Interviewer: What is the target?

Designer: An antibiotic biosynthesis monooxygenase from the Terrabacteria group, possibly just one domain of it. The site spans helices and neighboring strands, mixing hydrophobic side chains with several arginines.

Interviewer: The target sequence is MYGLHGRIVATPGGGDALVALLLEGADGLADMESCRLYVISRDLKDPDAAWITEVWTDRAAHDASLKDERVREVIRRARPLIASMSDSMELVPVGGKGL

The starting binder, a nanobody, is QVQLVESGGGLVQAGGSLRLSCAVSGRTVSDYSMGWFRQAPGKEREFVAGIRKSDGRTYVADSAKGRFTISRDNAKNSVYLQMDSLKPEDTALYYCAATRFDLNRNLFNDLWIDYWGQGTQVTVSS

Backbone model:
């Protein structure tokens, strides 16, 4: 399995709009079996920051998703709402509840 | 305001080496994650190598792993791609790219790039 975990900071005051858009993107993944987990979380210390936690069957499945036009359209709409991306990690999930 | 100017492309025989340079103007190179992409005729533009702004960690695509090395020189405000053991399939137009985002390997894609250079041609003859 292939995991991603990272923090996205919206433009000032844009946290709610960013989260709504990320959730719309997550809904578009619902029929993509290769995506095992896609969780959007608010940062308790910063209302404009969100965390995204992803688990994919493998890295190739994640890379293929970035060519999907539904995913690309969400990214195009999200990009102007994003001030920074930080704390990105690539992970090897080894198990756990919910997977 | 930010400009990326590539140089160092050319014709080289298979097995040879080239060093591509990307001069950054208008901003400090360390304000960006920097990368190299390439596009061969009739193919999609693809990621080759990247260097993350926050810690200088480098990433290289599987097709170039062990052969290409990306580096950053803050004093010269430049990024380099050292290309060794070149193959004919490395023939492409090579683009320097910059993003304000601190991206990991698999997030280096065209949608996150803020600035592109004009490209420099690399041709590898057999």
């Amino acid at each position: 399995m292939y995991g991603l975990h990272g923090r996205i900071v919206a433009t000032p005051g844009g946290g709610d709009a960013l989260v709504a858009l990320l959730l719309e993107g997550a809904d578009g993944l619902a029929d993509m079996e290769s995506c095992r987990l896609y969780v959007i979380s608010r940062d308790l210390k910063d209302p404009d920051a969100a965390w995204i936690t992803e688990v994919w069957t493998d890295r190739a499945a994640h890379d293929a998703s970035l060519k999907d036009e539904r995913v690309r359209e969400v990214i195009r709409r999200a990009r102007p709402l994003i001030a920074s991306m930080s704390d990105s990690m690539e992970l090897v999930p080894v198990g756990g509840k919910g997977l | 305001q930010v400009q990326l100017v590539e140089s160092g492309g050319g014709l080289v025989q298979a097995g040879g080496s080239l060093r591509l340079s990307c001069a950054v103007s208008g901003r400090t190179v360390s304000d960006y994650s920097m990368g190299w992409f390439r596009q061969a005729p009739g193919k999609e533009r693809e990621f080759v190598a990247g260097i993350r702004k926050s810690d200088g960690r480098t990433y290289v695509a599987d097709s170039a792993k062990g052969r290409f090395t990306i580096s950053r020189d803050n004093a010269k405000n430049s990024v380099y791609l050292q290309m060794d053991s070149l193959k004919p399939e490395d023939t492409a137009l090579y683009y320097c790219a910059a993003t304000r985002f601190d991206l990991n390997r698999n997030l280096f894609n065209d949608l996150w790039i803020d600035y592109w250079g004009q490209g420099t041609q690399v041709t590898v003859s057999s």

Numbering runs sequentially along each chain. How do they meet?

Designer: Through the binder's CDR3 loop. Its F101, L111 and W112 lie against a patch formed by the target's I75, I82 and M85, while its D110 and D114 pair with the target's R72 and R79. None of these binders has been made or tested, so all structures and outcomes are predictions. Each variant is compared with the template, meaning the best design so far.

Interviewer: Do the mutations N104I and N109I together make a better or a worse binder?

Designer: A better one, by prediction, and it becomes the template. N104 touched only the target's E90, whereas isoleucine lies along S88, M89 and E90. I109 just grazes the target's L66 and I75. The binder's R105 also gains a salt bridge to the target's E90. Broader nonpolar contact with the strand may help, but neither mutation can be credited alone.

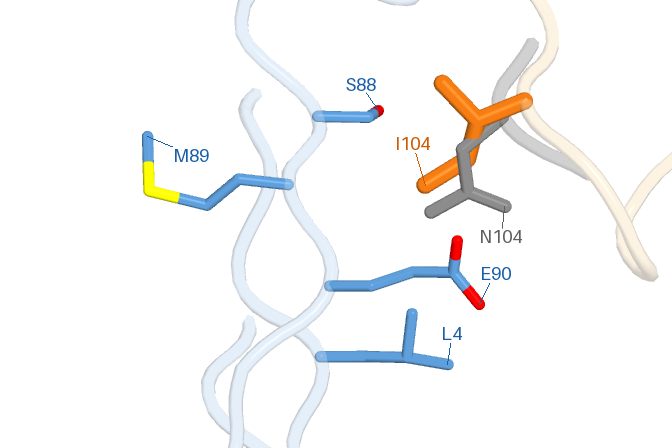
N104I beside the target's L4, S88, M89 and E90, with the old side chain gray, the new one orange and target residues blue. In every panel, a dashed line is a polar contact in that particular model; the text goes by what most predictions agree on, which may be fewer bonds.

Interviewer: Should I expect W112L to boost binding?

Designer: No, expect little change, so the template stays. Tryptophan spans the target's I75, R79, I82 and M85, while the smaller leucine reaches only M85. The contacts don't explain why that loss is tolerated here.

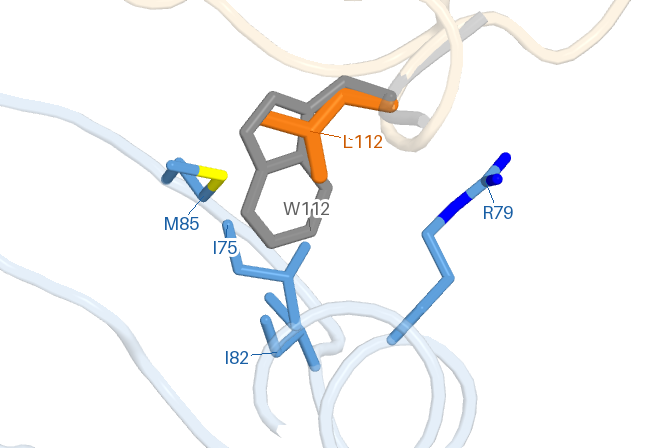
W112L with the target's I75, R79, I82 and M85.

Interviewer: True or false: L111Q changes binding very little.

Designer: True, as modelled, and it isn't kept. Leucine rests against R72, I75 and R76 on a target helix. Glutamine loses R76 but hydrogen-bonds to R72, perhaps an even trade.

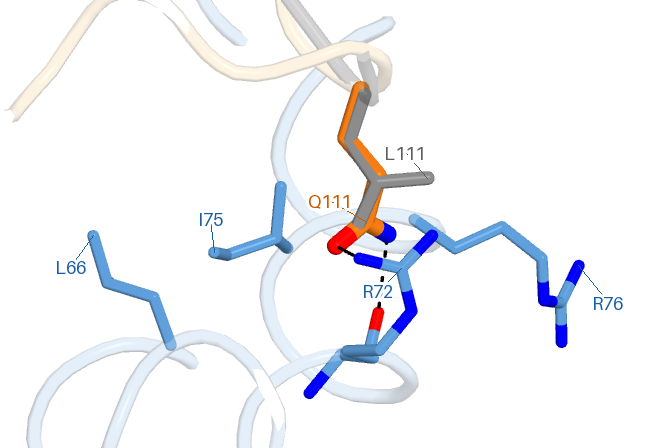
L111Q with the target's L66, R72, I75 and R76.

Interviewer: Is the binder better or worse with L107F?

Designer: Neither; predicted binding stays comparable, and leucine remains. It only brushes the target's H62, whereas phenylalanine settles against L4 and H62. The binder's N106 loses some contact with the target's D63, which may offset the gain.

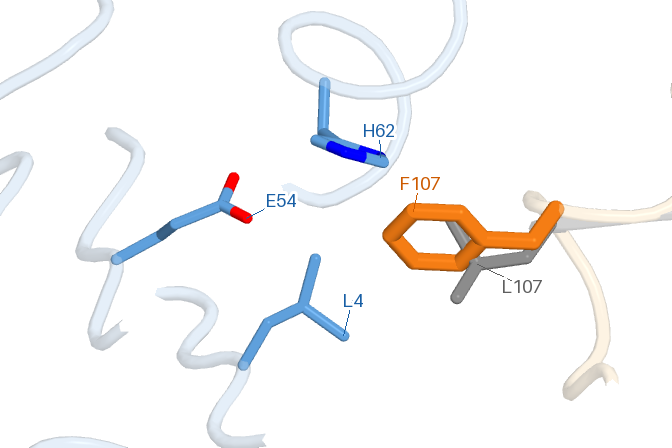
L107F near the target's L4, E54 and H62.

Interviewer: Is I104H likely to strengthen binding?

Designer: No, expect a decline, so isoleucine stays. Histidine still meets the target's S88 and E90 but loses M89, and the binder's N106 lets go of the target's D63. A flat, polar ring probably fits this strand less well than a branched hydrocarbon.

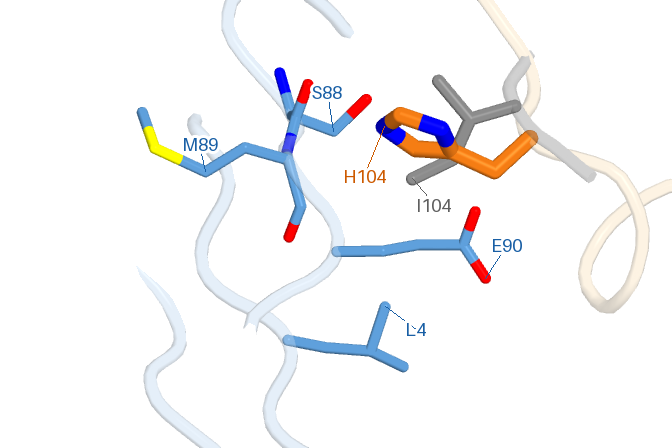
I104H beside the target's L4, S88, M89 and E90.

Interviewer: True or false: R52A with R100V makes little difference.

Designer: True, in the prediction, and neither is kept. The binder's R52, in CDR2, only skims the target's D87 and S88, and alanine makes no steady contact. Valine at 100 removes a positive charge near the target's R79, but the backbone hydrogen bonds from the binder's L111 and I113 to R79 disappear. Those effects may cancel.

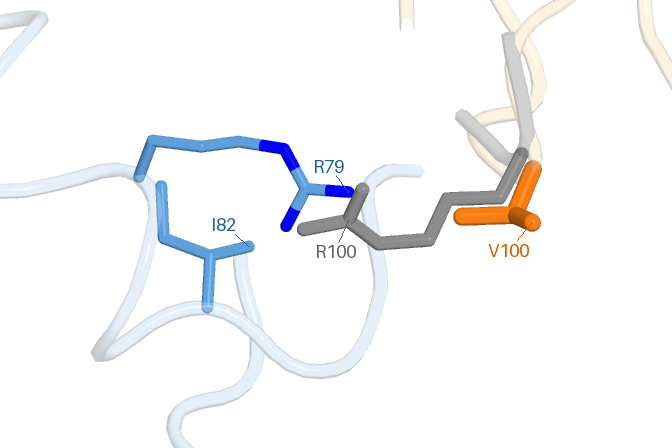
R100V with the target's R79 and I82.

Interviewer: Does I113E help or hurt?

Designer: It is predicted to hurt, and is dropped. Either residue bonds to the target's R79 through its backbone, and glutamate adds no salt bridge. Hydrogen bonds from the binder's D102 to the target's M85, and from its N106 to the target's H62, are lost. The harm may be indirect, through the loop's shape.

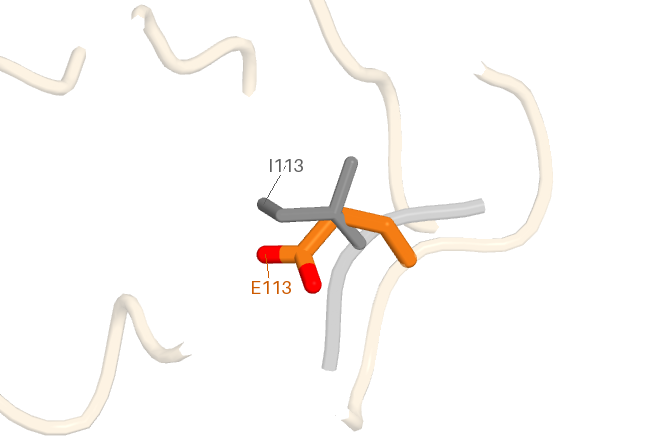
I113E, with no target residue close enough to be drawn.

Interviewer: Should I expect a boost from F101Y?

Designer: No, expect about the same binding, so phenylalanine stays. Tyrosine preserves the contacts with the target's I82, S84 and M85, reaches R79, and hydrogen-bonds to the backbone of I82. The shared ring seems to matter more than the added hydroxyl.

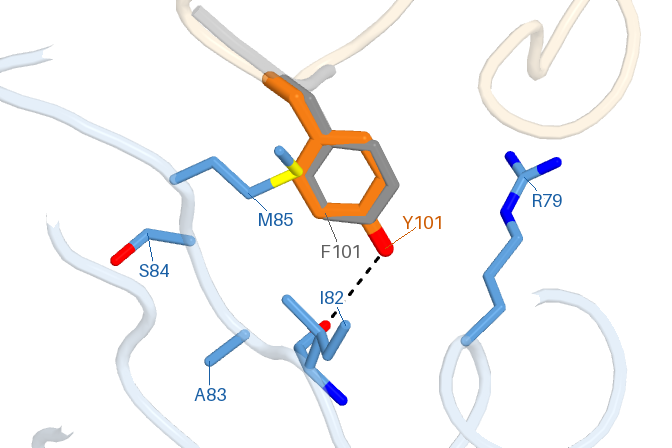
F101Y against the target's R79, I82, A83, S84 and M85.

Interviewer: True or false: F101V with I109L leaves binding much as it is.

Designer: False; predicted binding deteriorates sharply, and both are discarded. Valine touches the target's M85 but no longer I82 or S84, while leucine at 109 sits more firmly against the target's L66. I suspect the missing ring, though this pair can't separate the causes.

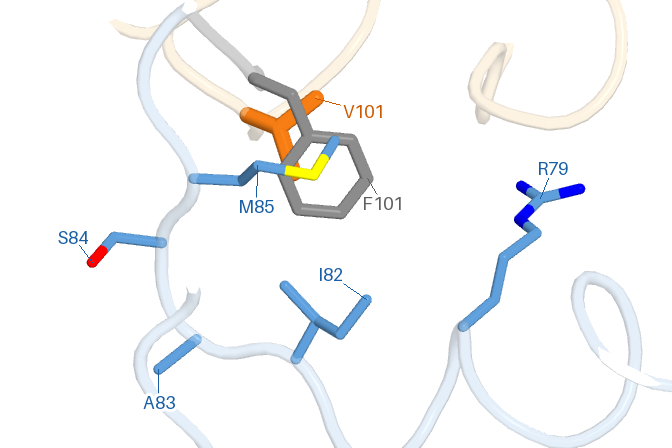
F101V with the target's R79, I82, A83, S84 and M85.

Interviewer: Does F101S alone give a better or a worse binder?

Designer: A far worse one, by prediction, so the template stands. Serine gives up the target's I82 and S84 and hardly reaches M85. This isolates position 101 and, with the tyrosine and valine variants, suggests that the patch needs a broad aromatic side chain to cover it.

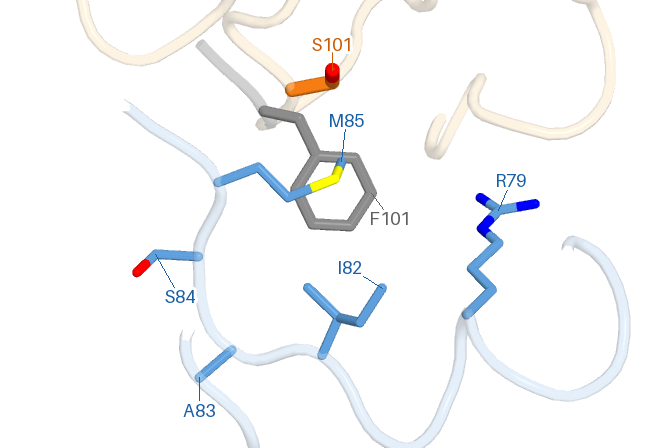
F101S with the target's R79, I82, A83, S84 and M85.

Interviewer: Should R100E improve binding?

Designer: No, expect no real change, and arginine stays. Glutamate removes the like charge near the target's R79 but finds no steady partner. As in the valine variant, the binder's L111 and I113 lose their backbone bonds to R79, possibly cancelling any relief.

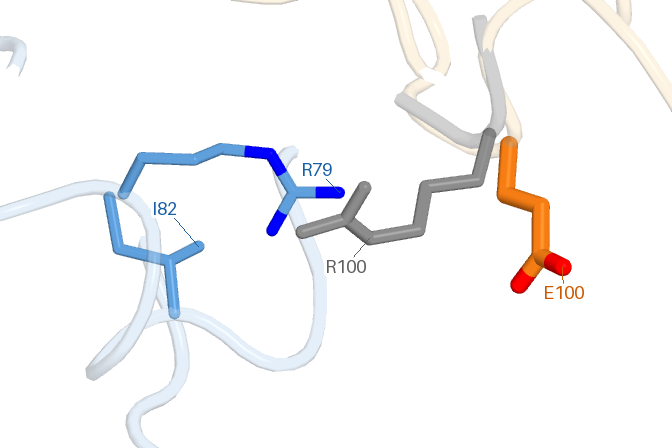
R100E near the target's R79 and I82.

Interviewer: True or false: N106A has little effect on binding.

Designer: False; predicted binding improves, and this becomes the template. Asparagine hydrogen-bonded to the target's Y2, H62 and D63. Alanine gives those up and nestles against the target's L4, while the binder's I109 closes onto the target's L66. Burying a polar group means stripping away its water, so those bonds may have been worth less than a small, snug methyl group.

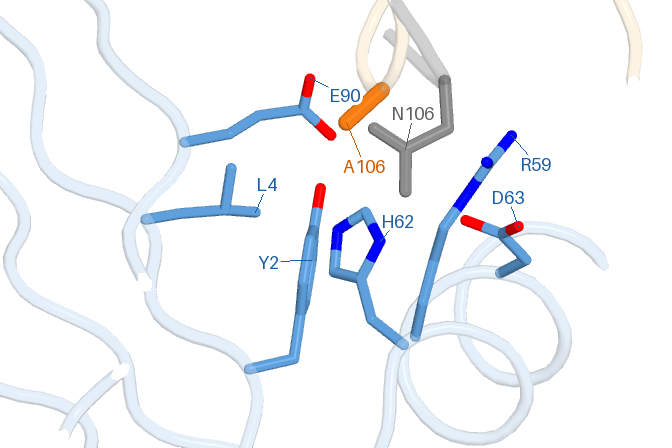
N106A among the target's Y2, L4, R59, H62, D63 and E90.

Interviewer: On this template, is L111Q better or worse?

Designer: Far worse, as modelled, so leucine stays. Glutamine again loses the target's R76, and now hydrogen-bonds to the backbone of L66 rather than to R72. The binder's I104, R105 and A106 lose contact with the target's S88, R59 and L4, respectively. New salt bridges elsewhere apparently don't compensate. A mutation tolerated in one template can be costly in another.

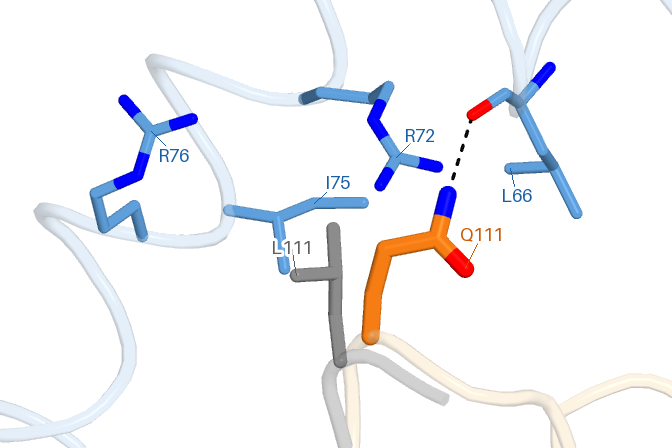
L111Q with the target's L66, R72, I75 and R76.

Interviewer: Should I expect I104G with R105V to boost binding?

Designer: No, expect a decline, and neither is carried forward. Glycine has no side chain to lay against the target's S88 and M89. Valine loses arginine's salt bridge to the target's E90 and most of its contact with R59. Either loss could be responsible.

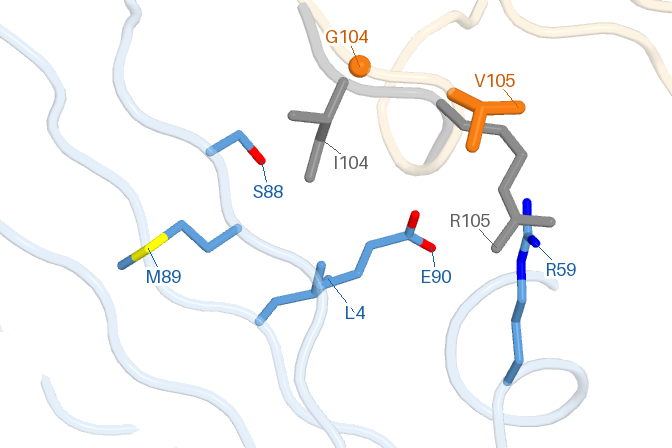
R105V and I104G with the target's L4, R59, S88, M89 and E90.

Interviewer: True or false: W112L changes little on the present template.

Designer: False; predicted binding deteriorates, so tryptophan stays. Leucine holds the target's R79 and M85 but loses I75 and I82. The binder's I104, R105 and A106 shed the same contacts as with L111Q just now, suggesting that this version of the loop relies on both hydrophobic residues to stay seated.

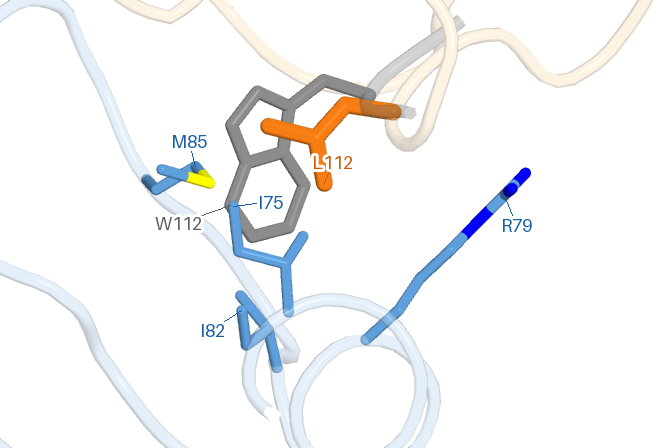
W112L with the target's I75, R79, I82 and M85.

Interviewer: Does L107V make a better or a worse binder?

Designer: A better one, by prediction, and it becomes the template. Leucine here only skirts the target's M85 and S88, and valine is just as lightly engaged with L66. However, the binder's R105 gains a hydrogen bond to the target's Y2 and a salt bridge to D63. The shorter side chain may let the loop position that arginine better.

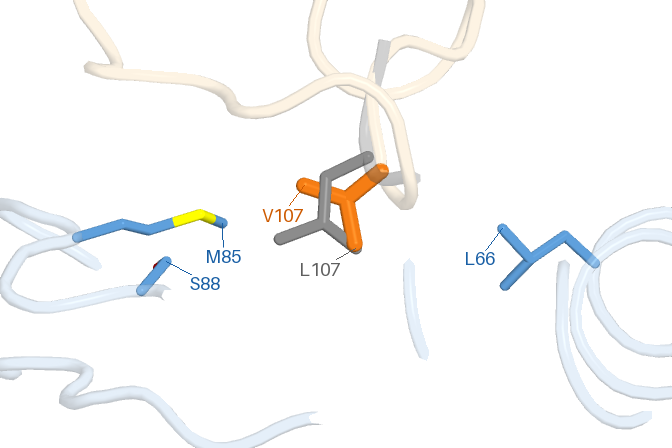
L107V near the target's L66, M85 and S88.

Interviewer: Is a boost likely from A106R?

Designer: No, expect a steep decline, so alanine stays. Alanine touches the target's L4 and E90. Arginine adds a hydrogen bond to Y2 and salt bridges to D63 and E90, but brings its charge close to R59. The binder's R105 loses its hold on the target's Y2 and R59, and its I104 loses the target's M89. Crowding and repulsion probably outweigh the new bonds.

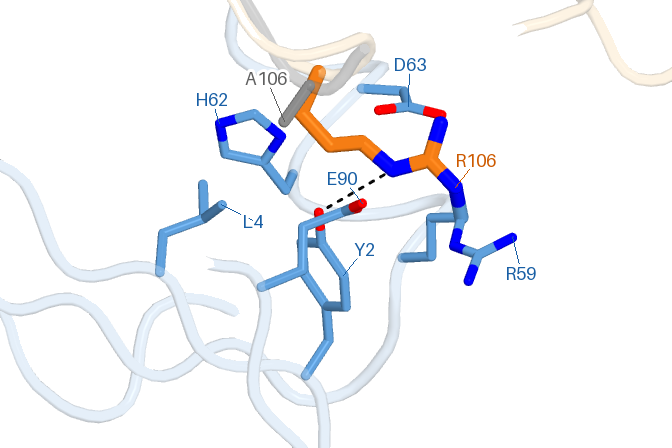
A106R among the target's Y2, L4, R59, H62, D63 and E90.

Interviewer: True or false: D114Q changes binding very little.

Designer: True, in the prediction, and the template is unchanged. Glutamine loses aspartate's salt bridge to the target's R79, and the binder's I113 loses its backbone bond there. The binder's R100 also no longer sits near that like charge, which may balance the loss.

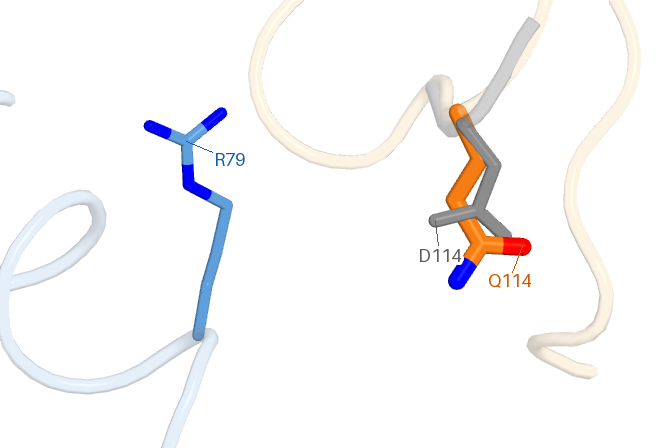
D114Q with the target's R79.

Interviewer: Which design is best overall?

Designer: The one carrying N104I, N106A, L107V and N109I. It is predicted to bind far better than the start, with a confidently modelled interface.

Its sequence is QVQLVESGGGLVQAGGSLRLSCAVSGRTVSDYSMGWFRQAPGKEREFVAGIRKSDGRTYVADSAKGRFTISRDNAKNSVYLQMDSLKPEDTALYYCAATRFDLIRAVFIDLWIDYWGQGTQVTVSS

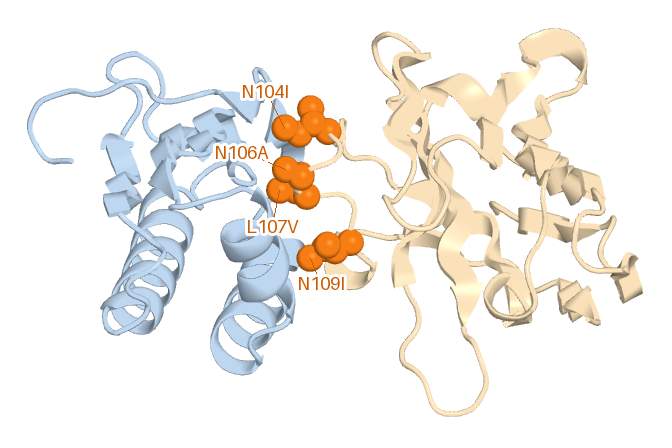
The final complex, with the target pale blue, the binder pale orange and side chains that differ from the start as orange spheres.

Interviewer: So what does this target want from a binder?

Designer: The predictions favor a CDR3 that covers the hydrophobic patch around the target's I75, I82 and M85. That means an aromatic ring at binder position 101, either phenylalanine or tyrosine, with leucine at 111 and tryptophan at 112. Further along the site, they favor isoleucine at 104 against the target's S88 and M89, a small alanine at 106 against L4, and a compact valine at 107. The binder's R105 then reaches the target's Y2, D63 and E90. Its I109 meets the target's L66, and its D110 pairs with the target's R72, though neither contribution is isolated.

Binder positions 100 and 114 look tolerant despite lying near the target's R79. The predictions argue against a small residue at 101, histidine at 104, arginine at 106 and glutamate at 113, and against glutamine at 111 or leucine at 112 once alanine occupies 106. Overall, they favor a close nonpolar fit over extra polar bonds that disturb neighboring contacts.